The target is the chi subunit of DNA polymerase III from Pseudomonadota.

Target sequence: MTEVAFHTGVADPLDYACRLLRKAWRQGARAVVTGAPEQLARLDVQLWTFDPGEFIPHARLRVGQQPAPELLRTPIWLADAGAAAPAAPVLVNLGPDGPDDIQRYERVIEIVGPDDEPRRAARQRWRQYEAAGHQVVHHAKA

Starting minibinder sequence: SRSRRENRRRLERLARRLERQAAESGGKPVVTDDDLQDLGELLVNMRAAGDEDAEEALEELAEQAGVKKTELEFAAALEQ

Predicted structure:
């Protein structure tokens, strides 16, 4: 079954996501990132700029778009809810909503921001994932 | 101390609330998301105050309410 890891104690979820995605890319991993459209738009920009010596290959996918054929090998996809992102073993979820159909992935990484609504949503998703029989673990930064 | 007394009063109120909810549901434990948040906050506060007896009582309350230890620890981590 899919392994789910909740990452808590994260003051800046987008910066955290950038560092996580850089590490994944350096290790040759492929990932899909889900989140609110505004968060994905900001992450898209931040991935271009957060490391002055390194560009992290990524692409944005919106609902109704097909991945351009020349981009199919892109390692990191920022996907709006309902978008048909290319297959990847890792899903990174920024919330506030949970991902659909997590059994498609080997690993799900839930990044939990500091505000009340993200924390509430994370408690609900923890219960949902455990009830569905997934292995759920938690990593606290502090 | 004042913080230890406040934590213990919160624990007593939470225990009474959980007891009422179970009675209203035919004896089945009921833990809402607000209750889970309260359990997490209390665990953090009791640990910060060093009140080990209150921590143990809270953990027993959570177990009786059907909250797994891993879920309780996650709820506490969210409040740090």
């Amino acid at each position: 079954m899919t392994e789910v890891a909740f990452h808590t104690g994260v003051a800046d979820p987008l910066d955290y996501a950038c560092r996580l995605l850089r590490k994944a890319w350096r290790q040759g991993a492929r990932a899909v990132v889900t989140g609110a459209p505004e968060q994905l738009a900001r992450l898209d920009v931040q991935l271009w700029t957060f490391d002055p010596g390194e560009f992290i290959p990524h692409a944005r996918l919106r609902v109704g778009q097909q991945p351009a054929p020349e981009l199919l090998r892109t390692p990191i996809w920022l996907a709006d809810a309902g978008a048909a992102a290319p297959a990847a073993p890792v899903l990174v979820n920024l919330g506030p909503d949970g991902p659909d159909d997590i059994q498609r992935y080997e690993r799900v990484i839930e990044i939990v921001g500091p505000d009340d609504e993200p924390r509430r949503a994370a408690r609900q998703r923890w219960r949902q994932y455990e009830a569905a029989g997934h292995q759920v673990v938690h990593h606290a930064k502090a | 101390s004042r913080s230890r007394r406040e934590n213990r009063r919160r624990l007593e109120r939470l225990a009474r609330r959980l007891e009422r909810q179970a009675a209203e549901s035919g004896g089945k434990p009921v833990v809402t998301d607000d209750d889970l948040q309260d359990l997490g906050e209390l665990l953090v506060n009791m640990r910060a105050a060093g009140d080990e007896d209150a921590e143990e009582a809270l953990e027993e309350l959570a177990e009786q309410a059907g909250v797994k230890k891993t879920e309780l620890e996650f709820a506490a981590a969210l409040e740090q």

All structures, and all effects of mutations on binding, are computed rather than measured.

The first design mutates the starting binder with Q37R and is predicted to bind better. In helix 2, the old glutamine and the new arginine both rest against target R123, so the contacts do not explain the gain. This design becomes the template, the best so far, on which further mutations are made and against which they are judged.

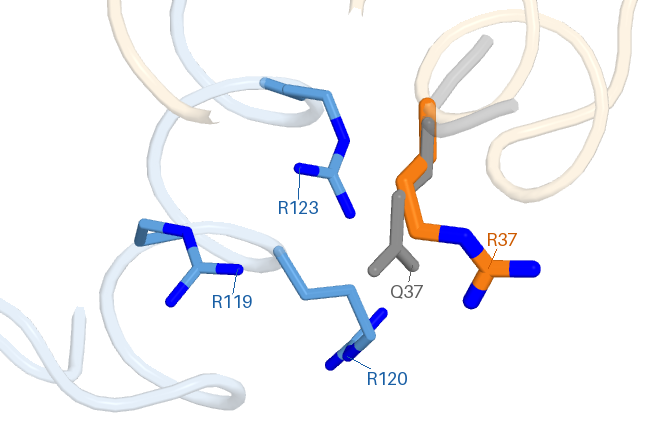
Q37R near target R119, R120 and R123, with the old side chain gray, the new one orange and target residues blue. Here and below, any dashes link polar atoms that lie close in one sampled model; the text follows the consensus of the predictions, so the two can differ.

R37H, at the same position, is predicted to diminish binding sharply. Histidine keeps the contact with target R123, while binder T70 gains a hydrogen bond to target E130 and binder L78 reaches target V112. These additions do not account for a loss, although a short, rigid ring may suit the position less than the flexible glutamine or arginine. R37 stays.

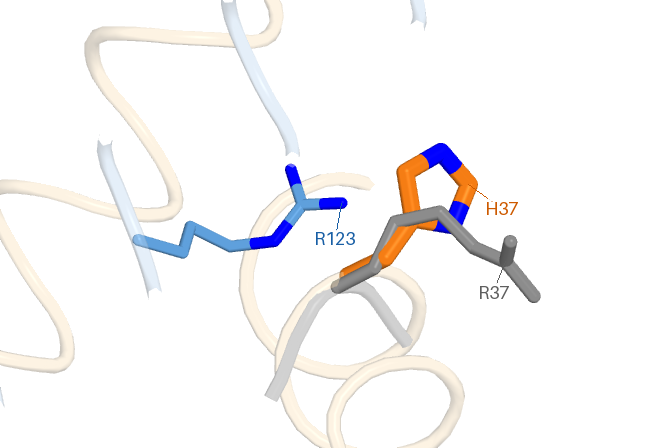
R37H beside target R123.

With F74W, the modelled interface deteriorates greatly. The phenylalanine, in binder helix 4, nestles among target F6, T8, A122, R123, W126 and H138, a partly aromatic pocket between helix and strands. Tryptophan leaves the binder without a reliable placement, perhaps because its double ring is too large, and the template keeps F74.

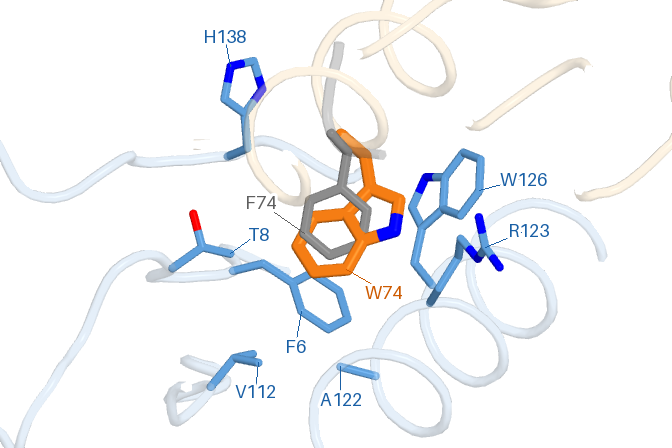
F74W among target F6, T8, V112, A122, R123, W126 and H138.

T70K is predicted to stabilize the complex. The threonine in helix 4 only grazes target W126 and E130, whereas lysine brushes W126 and the strand residues V136 and V137. Binder L78 also gains contact with target V112. The longer reach toward the strand may help, though these contacts are light. K70 joins R37 in the template.

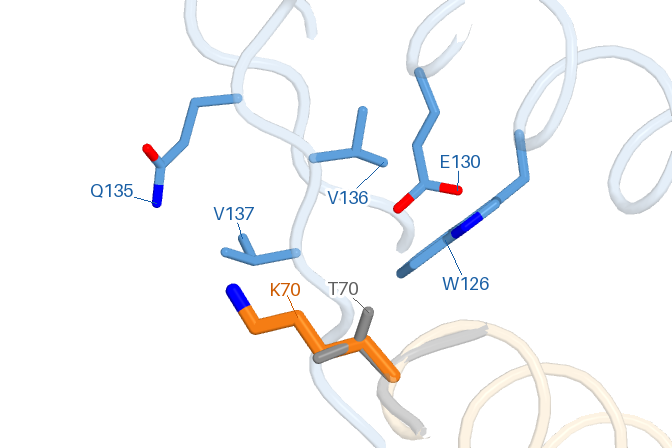
T70K near target W126, E130, Q135, V136 and V137.

E56K leaves predicted binding essentially unchanged. Neither side chain makes lasting contact with the target from this position in helix 3, which probably explains why even a charge reversal is tolerated. The mutation is not carried forward.

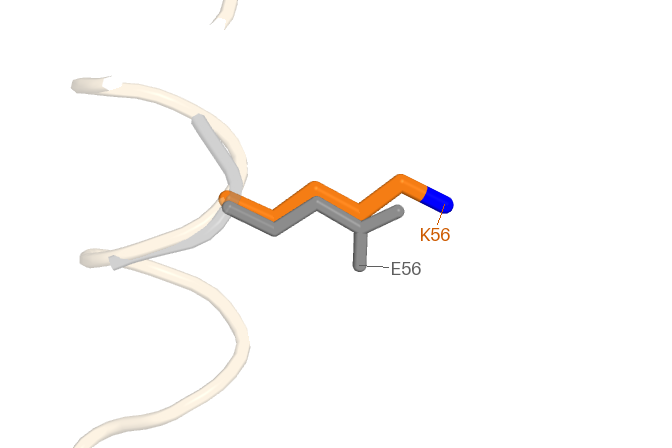
E56K, with no target residue close enough to be drawn.

For the neighboring E55Q, the modelled interface remains about the same. Glutamate and glutamine both stay clear of the target, so removing this charge costs no direct interaction and creates none. The template retains E55.

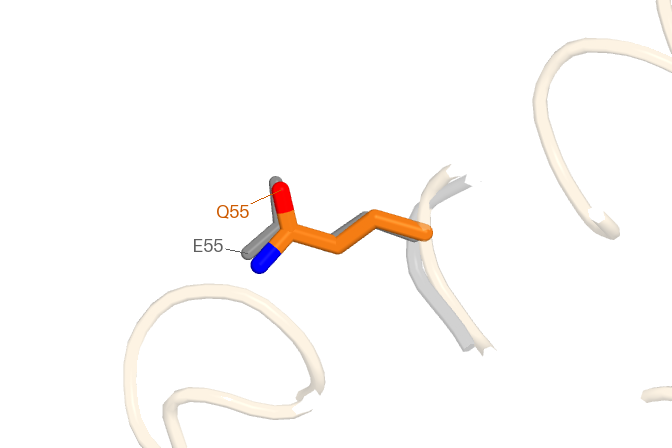
E55Q, with no target residue within drawing range.

The L78Y design is predicted to bind far worse. In the template, this helix 4 leucine lies against target T8, V112, R119 and R123, and its backbone hydrogen bonds to R119. With tyrosine, no dependable binding arrangement emerges. The space seems to suit the shape of leucine and may not admit a long, flat ring, so L78 remains.

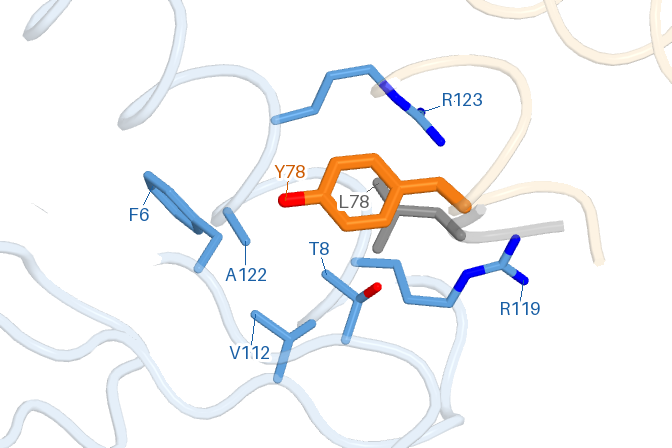
L78Y among target F6, T8, V112, R119, A122 and R123.

E79D is predicted to destabilize the complex severely. The glutamate in helix 4 forms salt bridges with target R119 and R123, while aspartate only skims R119. The charge is unchanged but the side chain is one carbon shorter, suggesting that the carboxylate needs the full length of glutamate to meet the arginines. E79 is kept.

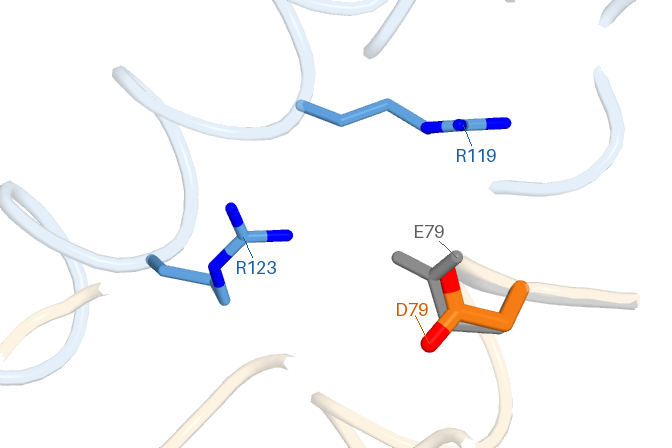
E79D beside target R119 and R123.

F74T brings a large predicted drop in binding. The ring's contacts with target F6, W126 and the rest of the pocket give way to an uncertain placement of the binder. Small, polar threonine presumably cannot fill the same space, and it is not adopted.

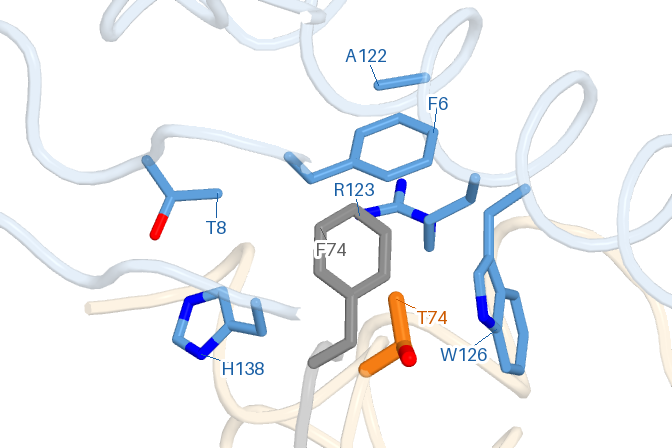
F74T among target F6, T8, A122, R123, W126 and H138.

The modelled interface also deteriorates markedly with L78I. Isoleucine still meets target V112 and R119, but loses the contacts with T8 and R123 and the backbone hydrogen bond to R119. The two residues are isomers, so shape is the likely cause: isoleucine branches closer to the backbone and is less favorable in a helix. Leucine stays.

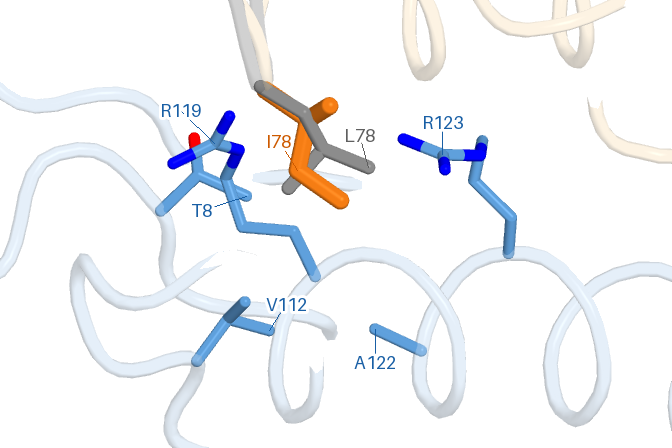
L78I among target T8, V112, R119, A122 and R123.

F74H is predicted to diminish binding greatly. Histidine offers an aromatic ring to the pocket around target F6 and W126, yet the binder's position can no longer be assigned with confidence. Its smaller, more polar ring appears to be a poor substitute for phenylalanine, and the template is unchanged.

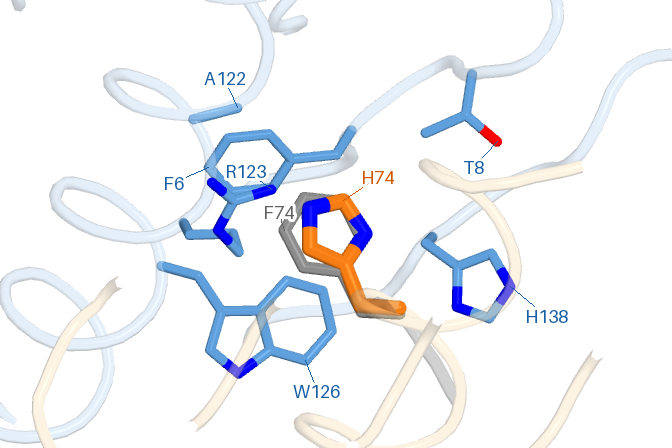
F74H laid onto the earlier design's pose, with target F6, T8, A122, R123, W126 and H138.

With F74V, the binder is again predicted to bind much worse. No trustworthy arrangement replaces the pocket contacts of phenylalanine. Valine is nonpolar but short, which suggests that hydrophobicity alone is insufficient here, and it too is set aside.

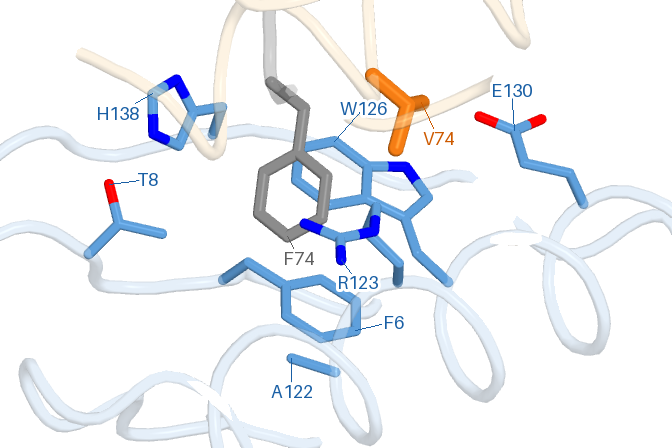
F74V near target F6, T8, A122, R123, W126, E130 and H138.

F74M is predicted to destabilize the complex strongly. Methionine is closer to phenylalanine in bulk, but it also leaves the binding geometry unresolved. Together, the substitutions suggest that the pocket needs a flat, nonpolar ring of just this size. F74 is retained.

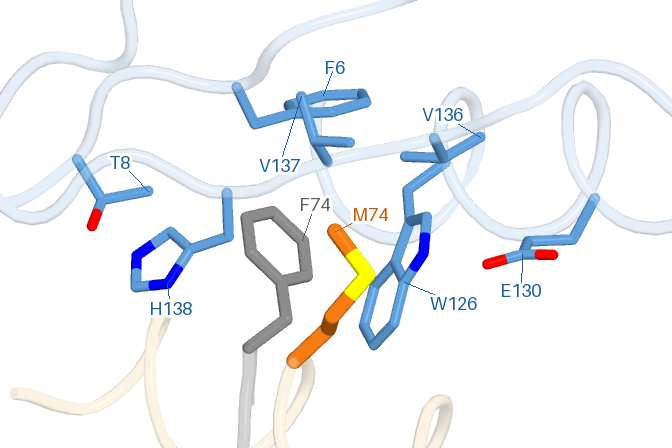
F74M near target F6, T8, W126, E130, V136, V137 and H138.

K70L is predicted to diminish binding, plainly though not drastically. Leucine keeps the light contacts with target W126 and V136 but loses V137. Like the original threonine, it lacks the length and terminal amine of lysine, either of which could matter beside the strand. The template keeps K70.

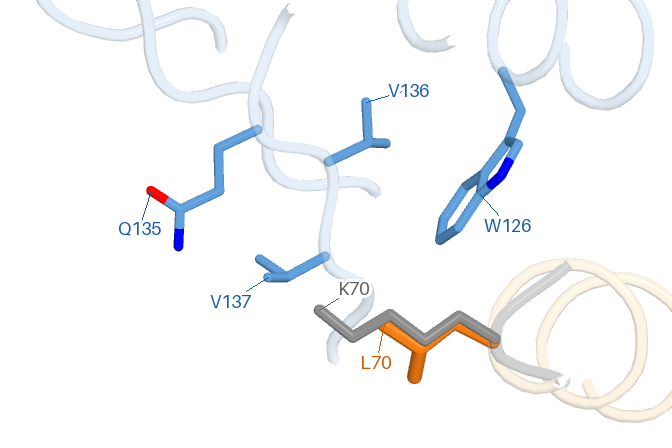
K70L near target W126, Q135, V136 and V137.

Under E79K, the modelled interface deteriorates steeply. The salt bridges to target R119 and R123 disappear, leaving a faint contact with R119. Lysine has ample length but brings a positive charge to the arginines, so, taken with the aspartate result, the position seems to need both reach and negative charge. Glutamate remains.

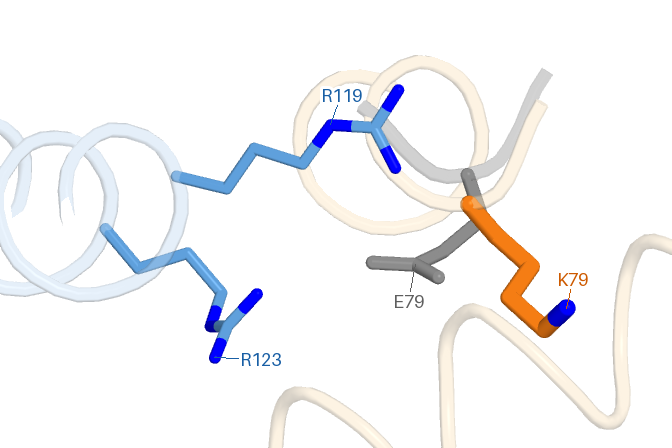
E79K beside target R119 and R123.

L36D is predicted to bind far worse. The helix 2 leucine leans on target R123, and with aspartate the binder has no well-defined placement. An acid might seem a natural partner for arginine, but leucine probably covers the hydrocarbon part of that side chain, where a charge would be costly to bury. L36 stays.

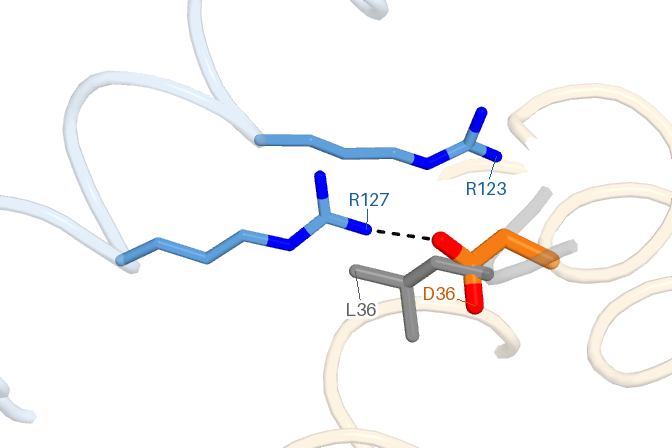
L36D beside target R123 and R127.

A75L is predicted to boost binding. The alanine in helix 4 has no persistent contact with the target, whereas leucine reaches R123. Nearby, binder L36 gains contact with target R127, binder F74 loses its contact with target R123, and the backbone of binder V31 loses its hydrogen bond to target R127. The added nonpolar contact may outweigh these losses, and L75 enters the template.

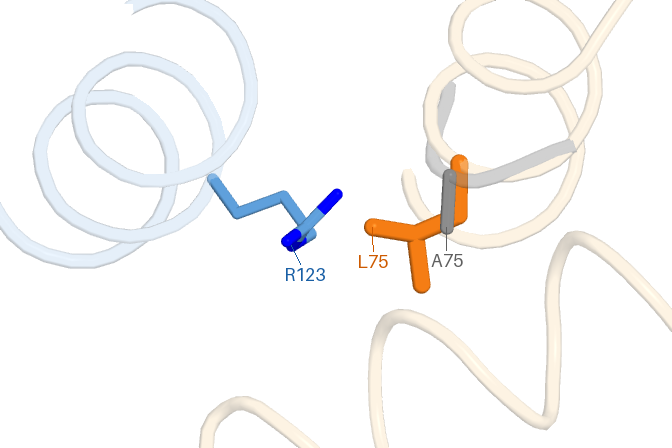
A75L beside target R123.

The best design overall combines Q37R, T70K and A75L. It is predicted to bind far better than the starting binder, and its interface is modelled with confidence.

Final sequence: SRSRRENRRRLERLARRLERQAAESGGKPVVTDDDLRDLGELLVNMRAAGDEDAEEALEELAEQAGVKKKELEFLAALEQ

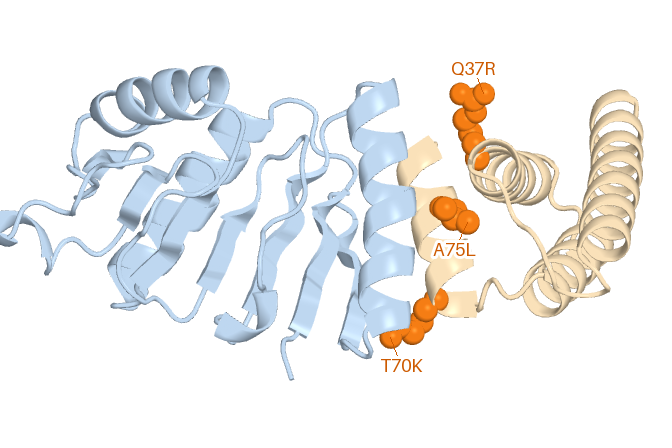
The final complex, with the target pale blue, the binder pale orange and the side chains that differ from the start as orange spheres.

For this target, the predictions favor closely fitting nonpolar side chains on binder helix 4. Position 74 wants phenylalanine, which sits among target F6, T8, A122, W126 and H138, and position 78 wants leucine, against target T8, V112, R119 and R123. Target R123 is also flanked by binder L36, R37 and L75, so an arginine-rich surface can offer room for packing as well as for charge pairing. The preference for arginine at 37 remains unexplained by its contacts.

Around this core, the predictions favor glutamate at binder position 79, bridging to target R119 and R123, and lysine at 70, which in the final model hydrogen bonds to the backbone of target V136. Binder D33 pairs with target R123 and hydrogen bonds to Q124, while binder E71 lies against target W126 and pairs with R127, despite the like charge of target E130 nearby. Neither D33 nor E71 is varied, so their importance is untested.

The changes predicted to harm binding are larger, smaller or more polar replacements at 74, tyrosine or isoleucine at 78, a shortened or reversed charge at 79, aspartate at 36, histidine at 37 and leucine at 70. The mutations tried at 55 and 56, away from the target, make little predicted difference.